# Review of a minibinder against ribonuclease H

The surface covered by the binder on ribonuclease H from Candidatus Woesebacteria consisted of a helical face, the strands beside it and a short loop. It mixed aromatic and aliphatic side chains with lysines and glutamates. The binder was a helical miniprotein of 77 residues.

Target sequence: MPHYSVLEVFTDGGSRGNPGPGASSFIAYKDNSKLYEHSYFLKNTTNNIAEYFALLMAVYWLTKNVDLKNISKCTFHLDSELVVKQMTGEYKIKNQKLKEIAIEIKKLLPLFGDNYNFVHINREKNVEADLLVNKEIDENI

Starting binder sequence: SSLTEVLSIVDDIGDDNDLFYFLLKAFALDPDLYKLLMKELKEAEGMSKEDRKKKIKEIQDAFEKKVDAAEKEKKKQ

Modelled complex:
């Protein structure tokens, strides 16, 4: 019998200054076990660009490395209310660079079928992803 | 300028995740760097997959050295 799994994905991005040195991170859990984590340094970025790039990294990695037909639900957890509401269509994206990143994310989402959602979480519930961002920035400045 | 163009060079980089995310960053965030990468790879047509990967790494290294030099200049102030 096919076994359906649940993905919980935590993303974060940030910068020191706006713009300034920044990084993006994600952590993916499959059925409560850590599947993968990654962070990447962005030399000069804004908080919002780093948040969107973190989501792009996570979505892309999942489409290449997870058999999505066996996933019953993938929840993306972000501490950015703006990004969540822009991805759900509640808010329009007016910034051109953010719109371009969001378009690339949306090109990949159909591979999840209807089995994904975006959830805004408090910063205190995104500590692991935040630590990866801060560590990545500290190691590269 | 699409994710398809980034994917066309994914085979060149193999399992090098850091290099892949560098390419993704260039594509998404740094159009001048992306244009440089695509130009260099186009001029390298006919080279082996391994040689094209080396060229991407050379551009990454040169870019990182440029950023490092700029940061050292700021610290002297």
């Amino acid at each position: 019998m096919p076994h359906y799994s649940v993905l919980e994905v935590f993303t974060d991005g940030g910068s020191r200054g706006n713009p300034g040195p920044g990084a993006s991170s994600f952590i993916a859990y499959k059925d409560n076990s850590k599947l993968y984590e990654h962070s990447y340094f962005l030399k000069n970025t804004t908080n919002n660009i780093a948040e969107y790039f973190a989501l792009l990294m996570a979505v892309y990695w999942l489409t290449k490395n997870v058999d999505l037909k066996n996933i019953s639900k993938c929840t993306f957890h972000l501490d950015s209310e703006l990004v969540v509401k822009q991805m759900t269509g509640e808010y329009k994206i007016k910034n051109q660079k953010l719109k371009e990143i969001a378009i690339e994310i949306k090109k990949l989402l159909p591979l999840f079928g209807d089995n994904y959602n975006f959830v805004h979480i408090n910063r205190e519930k995104n500590v692991e992803a935040d630590l990866l961002v801060n560590k990545e920035i500290d190691e590269n400045i | 300028s699409s994710l398809t163009e980034v994917l066309s060079i994914v085979d060149d980089i193999g399992d090098d995740n850091d290099l892949f995310y560098f390419l993704l960053k260039a594509f998404a965030l740094d159009p001048d760097l992306y244009k440089l990468l695509m130009k260099e790879l186009k001029e390298a047509e006919g080279m082996s997959k391994e040689d094209r990967k080396k060229k991407i790494k050379e551009i990454q290294d040169a870019f990182e050295k440029k950023v490092d030099a700029a940061e050292k200049e700021k610290k002297k102030q």

Nothing here was measured at the bench: structures and binding outcomes alike are computed predictions. A script chose the mutations, and each variant was built on the running best and compared with it.

## Helix 2 and the target's helical face

The thing to know about D18E with L29F is that the pair weakened the predicted interaction with the target. Both positions lay in binder helix 2, where one mutation lengthened an acidic side chain and the other introduced an aromatic ring. Neither the start nor this variant could be placed reliably on the target, so contacts offered no explanation. The start remained the running best.

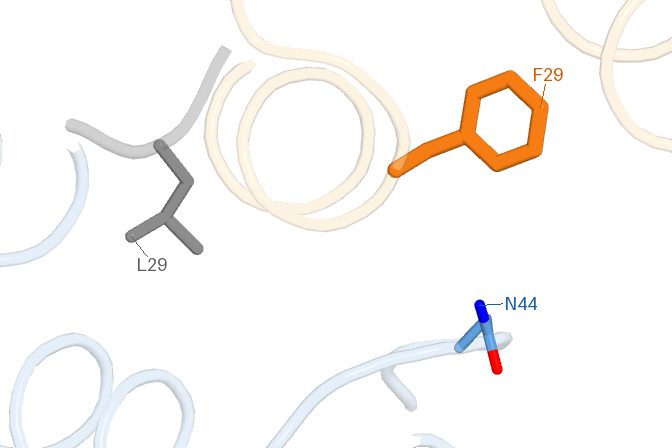
L29F is shown near target Asn44, with the old binder laid onto the new pose, the old side chain in gray, the new one in orange and the target in blue. Throughout, dashed lines are the polar contacts of just the one model drawn; the text follows the consensus of the predictions, so the two can differ.

D15G, N17P and A28L together rendered the binder far more potent at binding in the prediction, and all were carried forward. The binder now took up a defined position. In helix 2, its Pro17 rested against target Tyr60 and Trp61, while its Leu28 met target Phe53 and Ile101 and made a backbone hydrogen bond to Lys97. Binder Gly15, in the preceding loop, only grazed target Tyr60 and Lys64. Nonpolar contacts at both ends of the helix plausibly anchored it, although no mutation was tested alone.

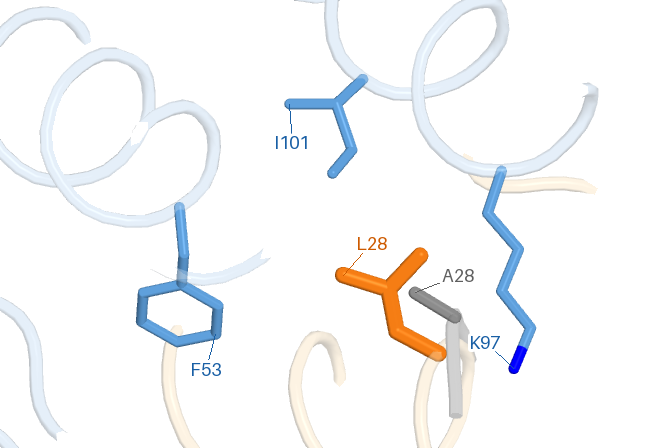
A28L is shown with target Phe53, Lys97 and Ile101, with the old binder laid onto the new pose.

With F20L, the binder ranked far below the running best in predicted binding, and the mutation was dropped. Phe20 in binder helix 2 had lain against target Leu56 and Tyr60, whereas leucine reached only Tyr60. Further along, binder Lys25 lost its hydrogen bond to the backbone of target Phe41, and binder Leu29 lost contact with target Thr45. The larger, flat ring probably helped seat the whole helix.

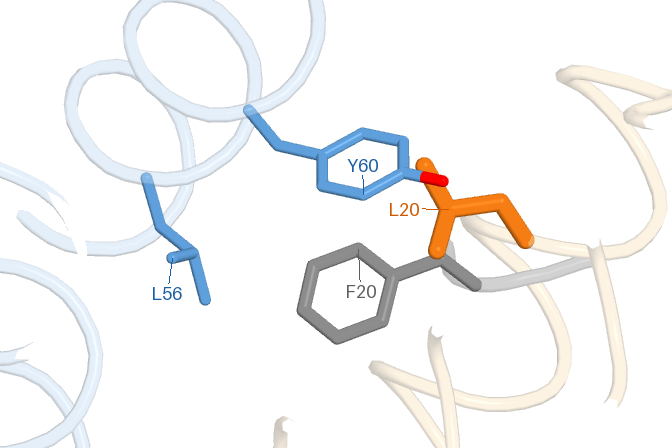
F20L is shown with target Leu56 and Tyr60.

## The binder's amino terminus

Predicted binding affinity following T4S turned out higher, and this variant became the running best. In the binder's opening loop, Thr4 had hydrogen-bonded to target Glu104 and Lys107. Serine kept those bonds and added one from its backbone to Glu104, while binder Lys25 no longer sat close to the like charge of target Lys43. Removing a methyl group while keeping the hydroxyl may have let the loop settle more comfortably.

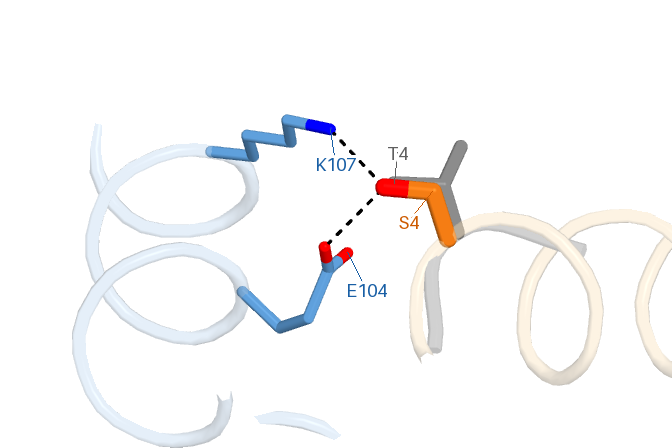
T4S is shown with target Glu104 and Lys107.

## Helix 2 between the target's helices and strand

The status of P17L, F20V and L28R together was a predicted affinity greatly diminished versus the running best, and they were discarded. Binder Pro17 and Phe20 had covered the area around target Tyr60, and binder Leu28 had covered target Phe53 and Ile101. The variant had no dependable placement. Losing a ring and bringing a charge to a nonpolar patch were both plausible causes, but neither could be separated from the loss of proline.

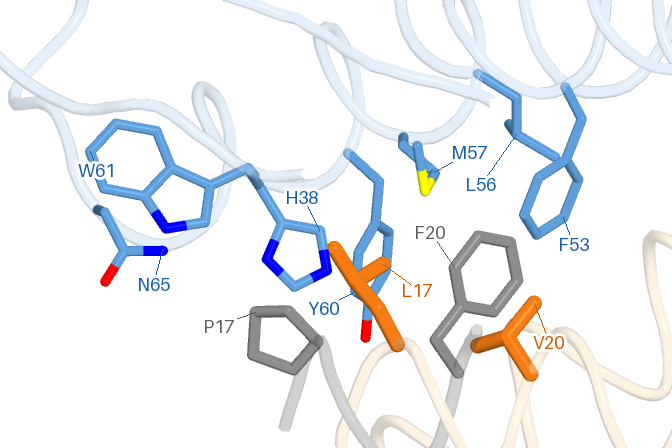
P17L and F20V are shown with target residues including Leu56, Tyr60 and Trp61.

The sequence containing D18Y, L29S and F63D was predicted to bind much more loosely and was not kept. Binder Leu29 had nestled against target Leu42, Thr45 and Ile49, whereas serine only brushed the target from Leu42 to Asn44. In binder helix 4, Asp63 lost the faint contact that phenylalanine had made with target Lys43, and binder Lys25 again lost its bond to target Phe41. Binder Tyr18 gained a hydrogen bond to target Tyr36 and packing against His38, but these apparently could not offset the losses.

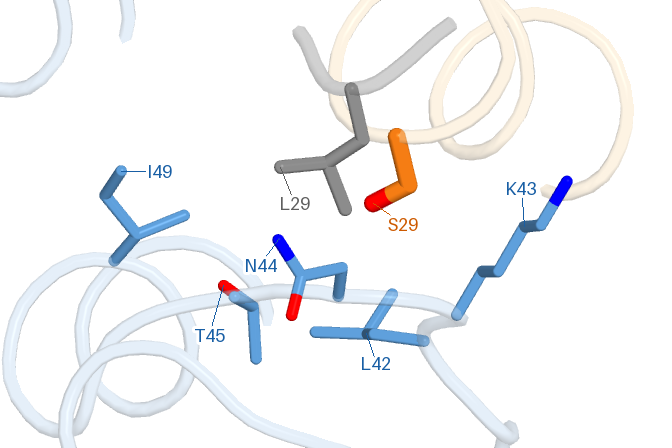
L29S is shown with target Leu42, Lys43, Asn44, Thr45 and Ile49.

The thing to know about F27S, L29K and V67Y is that they greatly weakened the computed interaction, so none was retained. Binder Phe27 had leaned on target Glu100, binder Leu29 had met the patch around target Leu42, and binder Val67 had just reached target Lys43. Afterwards no reliable complex emerged. Lysine at binder position 29 may have suited neither that patch nor the nearby positive charge, though the other mutations could also have been responsible.

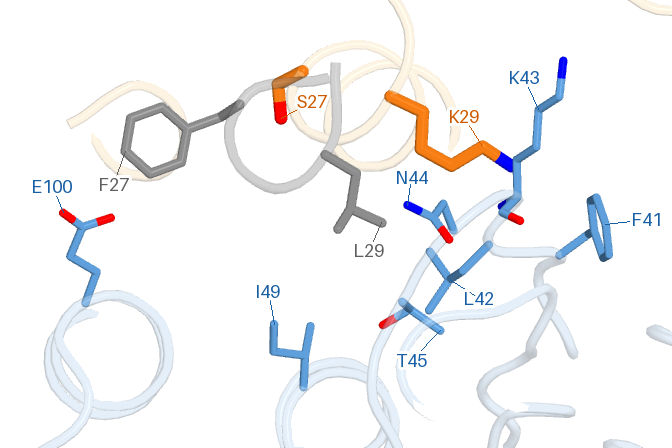
L29K and F27S are shown with target residues including Leu42, Lys43, Ile49 and Glu100.

K25Q rendered the binder more potent at binding in the prediction and was carried forward. Lys25 in binder helix 2 had lain along target Tyr40, Leu42 and Phe53 and bonded to the Phe41 backbone. Glutamine gave up Phe53, kept the rest, and added hydrogen bonds to target Tyr40 and the Leu42 backbone. A neutral amide can both donate and accept hydrogen bonds, which probably suited this exposed strand. The amino terminus also rearranged: binder Leu3 engaged target Glu100, and binder Ser4 traded its earlier bonds for a backbone bond to target Lys107.

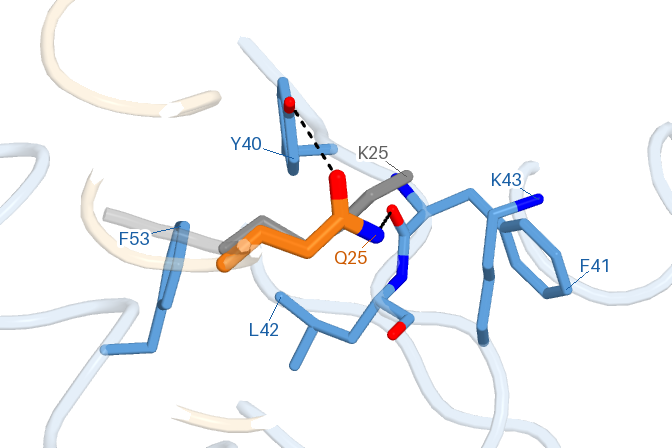
K25Q is shown with target Tyr40, Phe41, Leu42, Lys43 and Phe53.

## Helices 2 and 4 at the target's Lys43 loop

With D30S, Q60M and E64D, the binder ranked below the running best in predicted binding, and the set was dropped. Binder positions 30, in a loop, and 60, in helix 4, had no lasting target contact before or after. Binder Asp64 preserved glutamate's salt bridge to target Lys43. These local contacts did not explain the result, although the binder's amino-terminal segment lost bonds to target Glu100 and Lys107.

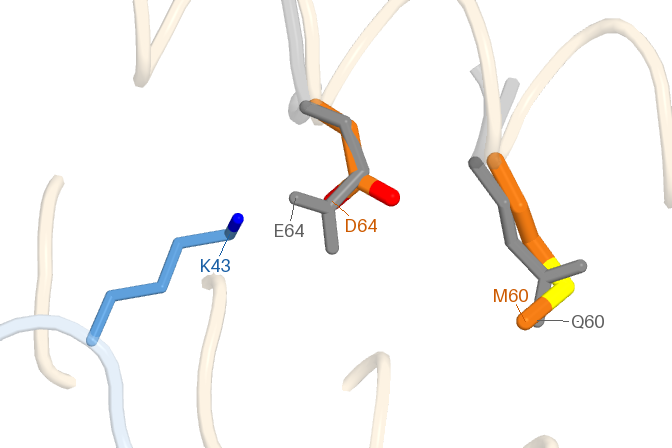
E64D and Q60M are shown with target Lys43.

Computed affinity following E71V turned out lower, leaving the running best unchanged. Glu71 in binder helix 4 had skimmed target Asn44, and valine made no persistent contact. So small a local change explained little, but the same amino-terminal bonds to target Glu100 and Lys107 disappeared again.

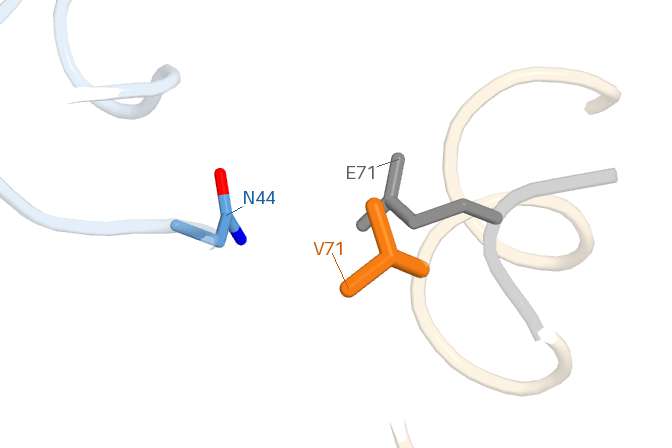
E71V is shown with target Asn44.

The status of L24V with L29I was a predicted affinity improved over the running best, and both were kept. In binder helix 2, Val24 met target Phe53 and Leu56 just as leucine had. Binder Leu29 had by now come to rest on target Lys43, and isoleucine did likewise. No contact was gained, and some along the target strand were lost. A better fit of the β-branched side chains was possible, but the contacts did not establish it.

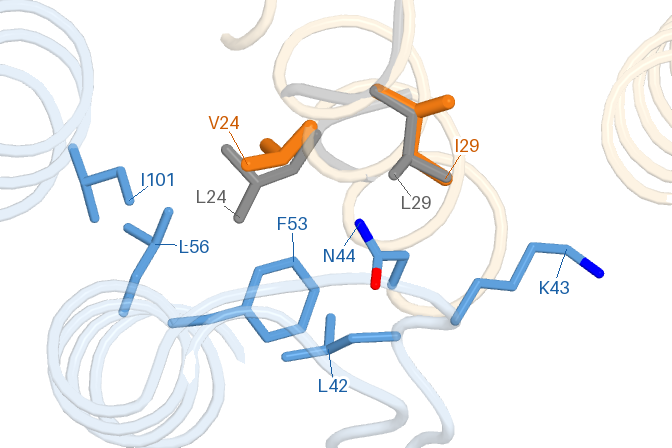
L24V and L29I are shown with target residues including Lys43, Phe53 and Leu56.

The sequence containing E64D, V67L and E71V bound more tightly in the prediction and became the running best. In binder helix 4, Asp64 kept the salt bridge to target Lys43, Leu67 kept the packing against that lysine, and Val71 now rested on target Asn44. Elsewhere, binder Val6 reached target Glu104 and binder Phe22 regained a backbone bond to target Tyr40, although binder Gln25 let go of that tyrosine. E71V had lost alone and E64D in other company, so their effects may have depended on neighbors such as binder Leu67 or Ile29.

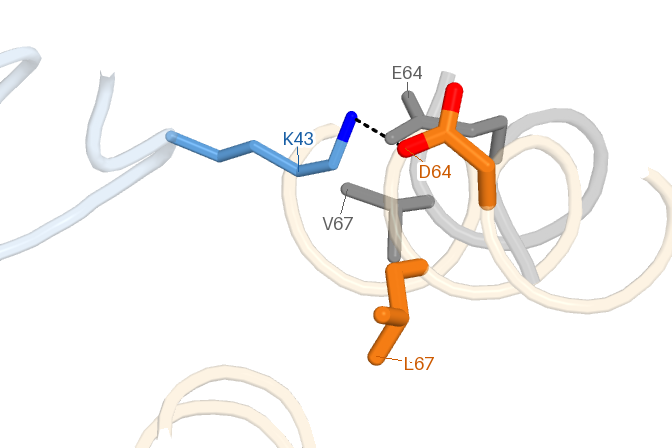
E64D and V67L are shown with target Lys43.

## Helices 1 and 2 across the strand and helical face

The thing to know about L7A with Q25P is that the pair weakened the modelled interaction, and it was discarded. Leu7 in binder helix 1 had touched target Tyr60, Lys107 and Leu108, none of which alanine held. Binder Pro25 lay against target Leu42 and Phe53 but could not replace glutamine's hydrogen bonds to the backbone of Phe41 and Lys43. Either loss could have mattered, and proline may also have strained the helix.

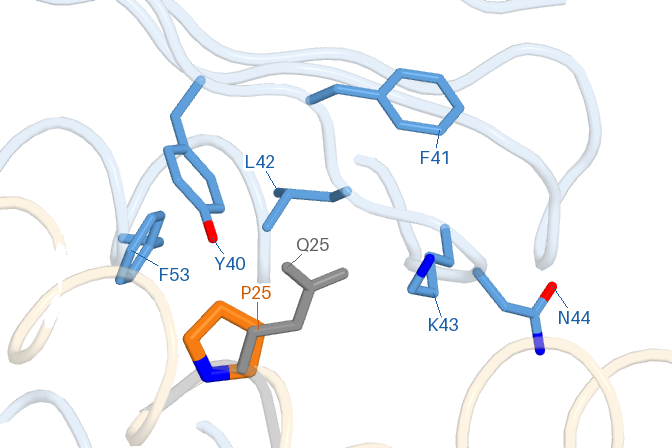
Q25P is shown with the target stretch from Tyr40 to Asn44 and with Phe53.

V24L, Q25K and I29L rendered the binder far less potent at binding in the prediction and were not kept. They restored the starting residues at these helix 2 positions. Binder Leu24 had the same partners as valine, and binder Leu29 shifted from target Lys43 to Leu42, Thr45 and Ile49. Binder Lys25 lost glutamine's bond to the target Lys43 backbone and brought a positive charge near that residue. Repulsion there was a reasonable contributor, consistent with K25Q alone.

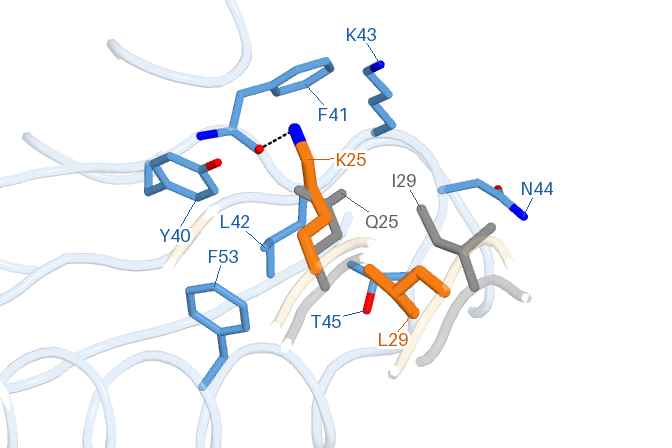
Q25K and I29L are shown with the target stretch from Tyr40 to Thr45 and with Phe53.

With S2N, V24I and L28K, the binder ranked far below the running best in predicted binding, and the variant was set aside. Binder Lys28 formed a salt bridge with target Glu100 but abandoned leucine's contacts with Phe53, Lys97 and Ile101. Binder Ile24 kept target Phe53 but lost Leu56, and binder Asn2 lost serine's light touch on target Glu100. The new charge pair was probably poor compensation for the lost nonpolar packing.

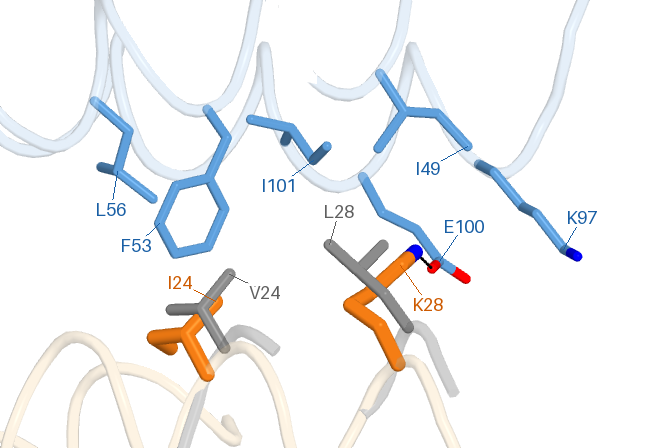
L28K and V24I are shown with target residues including Phe53, Leu56, Lys97, Glu100 and Ile101.

## The target's rim from His38 to Lys43

Predicted affinity following F22L and D68F turned out lower, and neither was retained. Binder position 22 bonded to target Tyr40 through its backbone with either side chain. In binder helix 4, Phe68 replaced aspartate's salt bridge to target Lys43 with simple packing. That lost charge pairing may have contributed, as may the loss of contact between binder Leu28 and target Phe53.

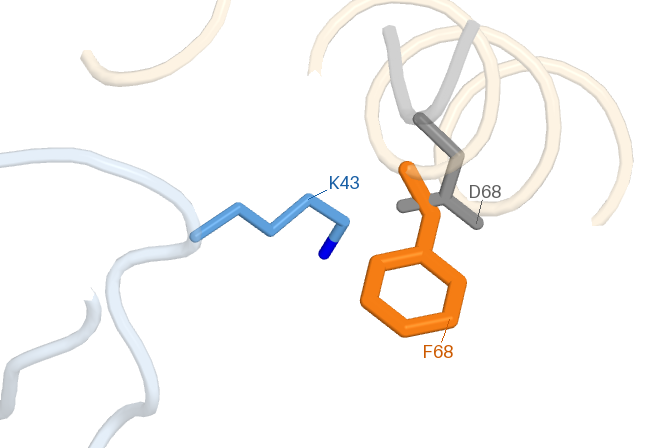
D68F is shown with target Lys43.

The status of D18I was a predicted affinity about level with the running best, which stayed in place. Asp18, near the start of binder helix 2, had only grazed target Tyr40, and isoleucine made similarly faint contact with His38 and Tyr40. Neither side chain appeared to contribute much at this edge.

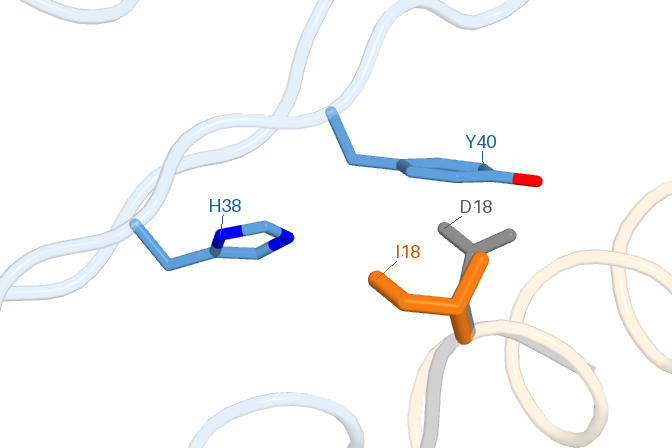
D18I is shown with target His38 and Tyr40.

## The whole interface

The best design overall was the variant that added E64D, V67L and E71V to the earlier T4S, D15G, N17P, L24V, K25Q, A28L and L29I. Its predicted binding was far better than that of the start, and its interface was modelled with confidence.

Final binder sequence: SSLSEVLSIVDDIGGDPDLFYFLVQAFLIDPDLYKLLMKELKEAEGMSKEDRKKKIKEIQDAFDKKLDAAVKEKKKQ

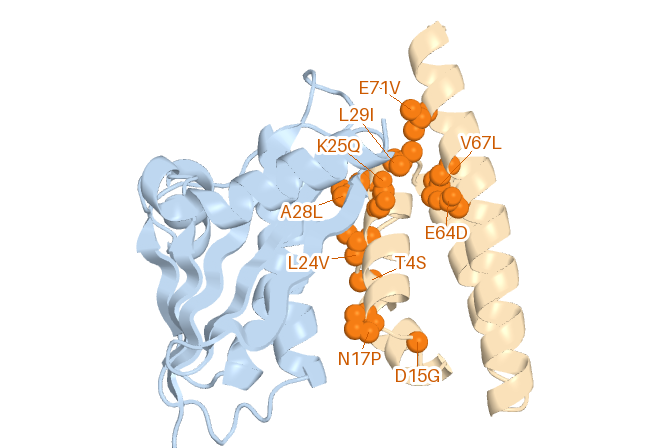
The final complex is shown with the target in pale blue, the binder in pale orange and the side chains that differ from the start as orange spheres.

The predictions favored a nonpolar stripe on binder helix 2, set against target Phe53, Leu56, Tyr60 and Ile101. It comprised proline at position 17, an aromatic ring at 20, valine at 24 and leucine at 28, with Phe20 the best supported by a single mutation. Binder Tyr21, never varied, spanned the target's strand and helix, and binder Leu7 extended the cover to target Leu108.

Along the target strand, the predictions favored a neutral amide at binder position 25 to bond with the backbone. Around target Lys43, they favored acidic side chains at binder positions 64 and 68 and aliphatic ones at 29 and 67. At binder position 4, serine was preferred to threonine.

The predictions disfavored smaller side chains at binder positions 7 and 20, positive charge at 25, 28 or 29, proline at 25, serine at 29 and loss of the acid at 68. Most of those warnings came from combined mutations, so the firmest were to keep the ring at position 20 and to avoid lysine at 25.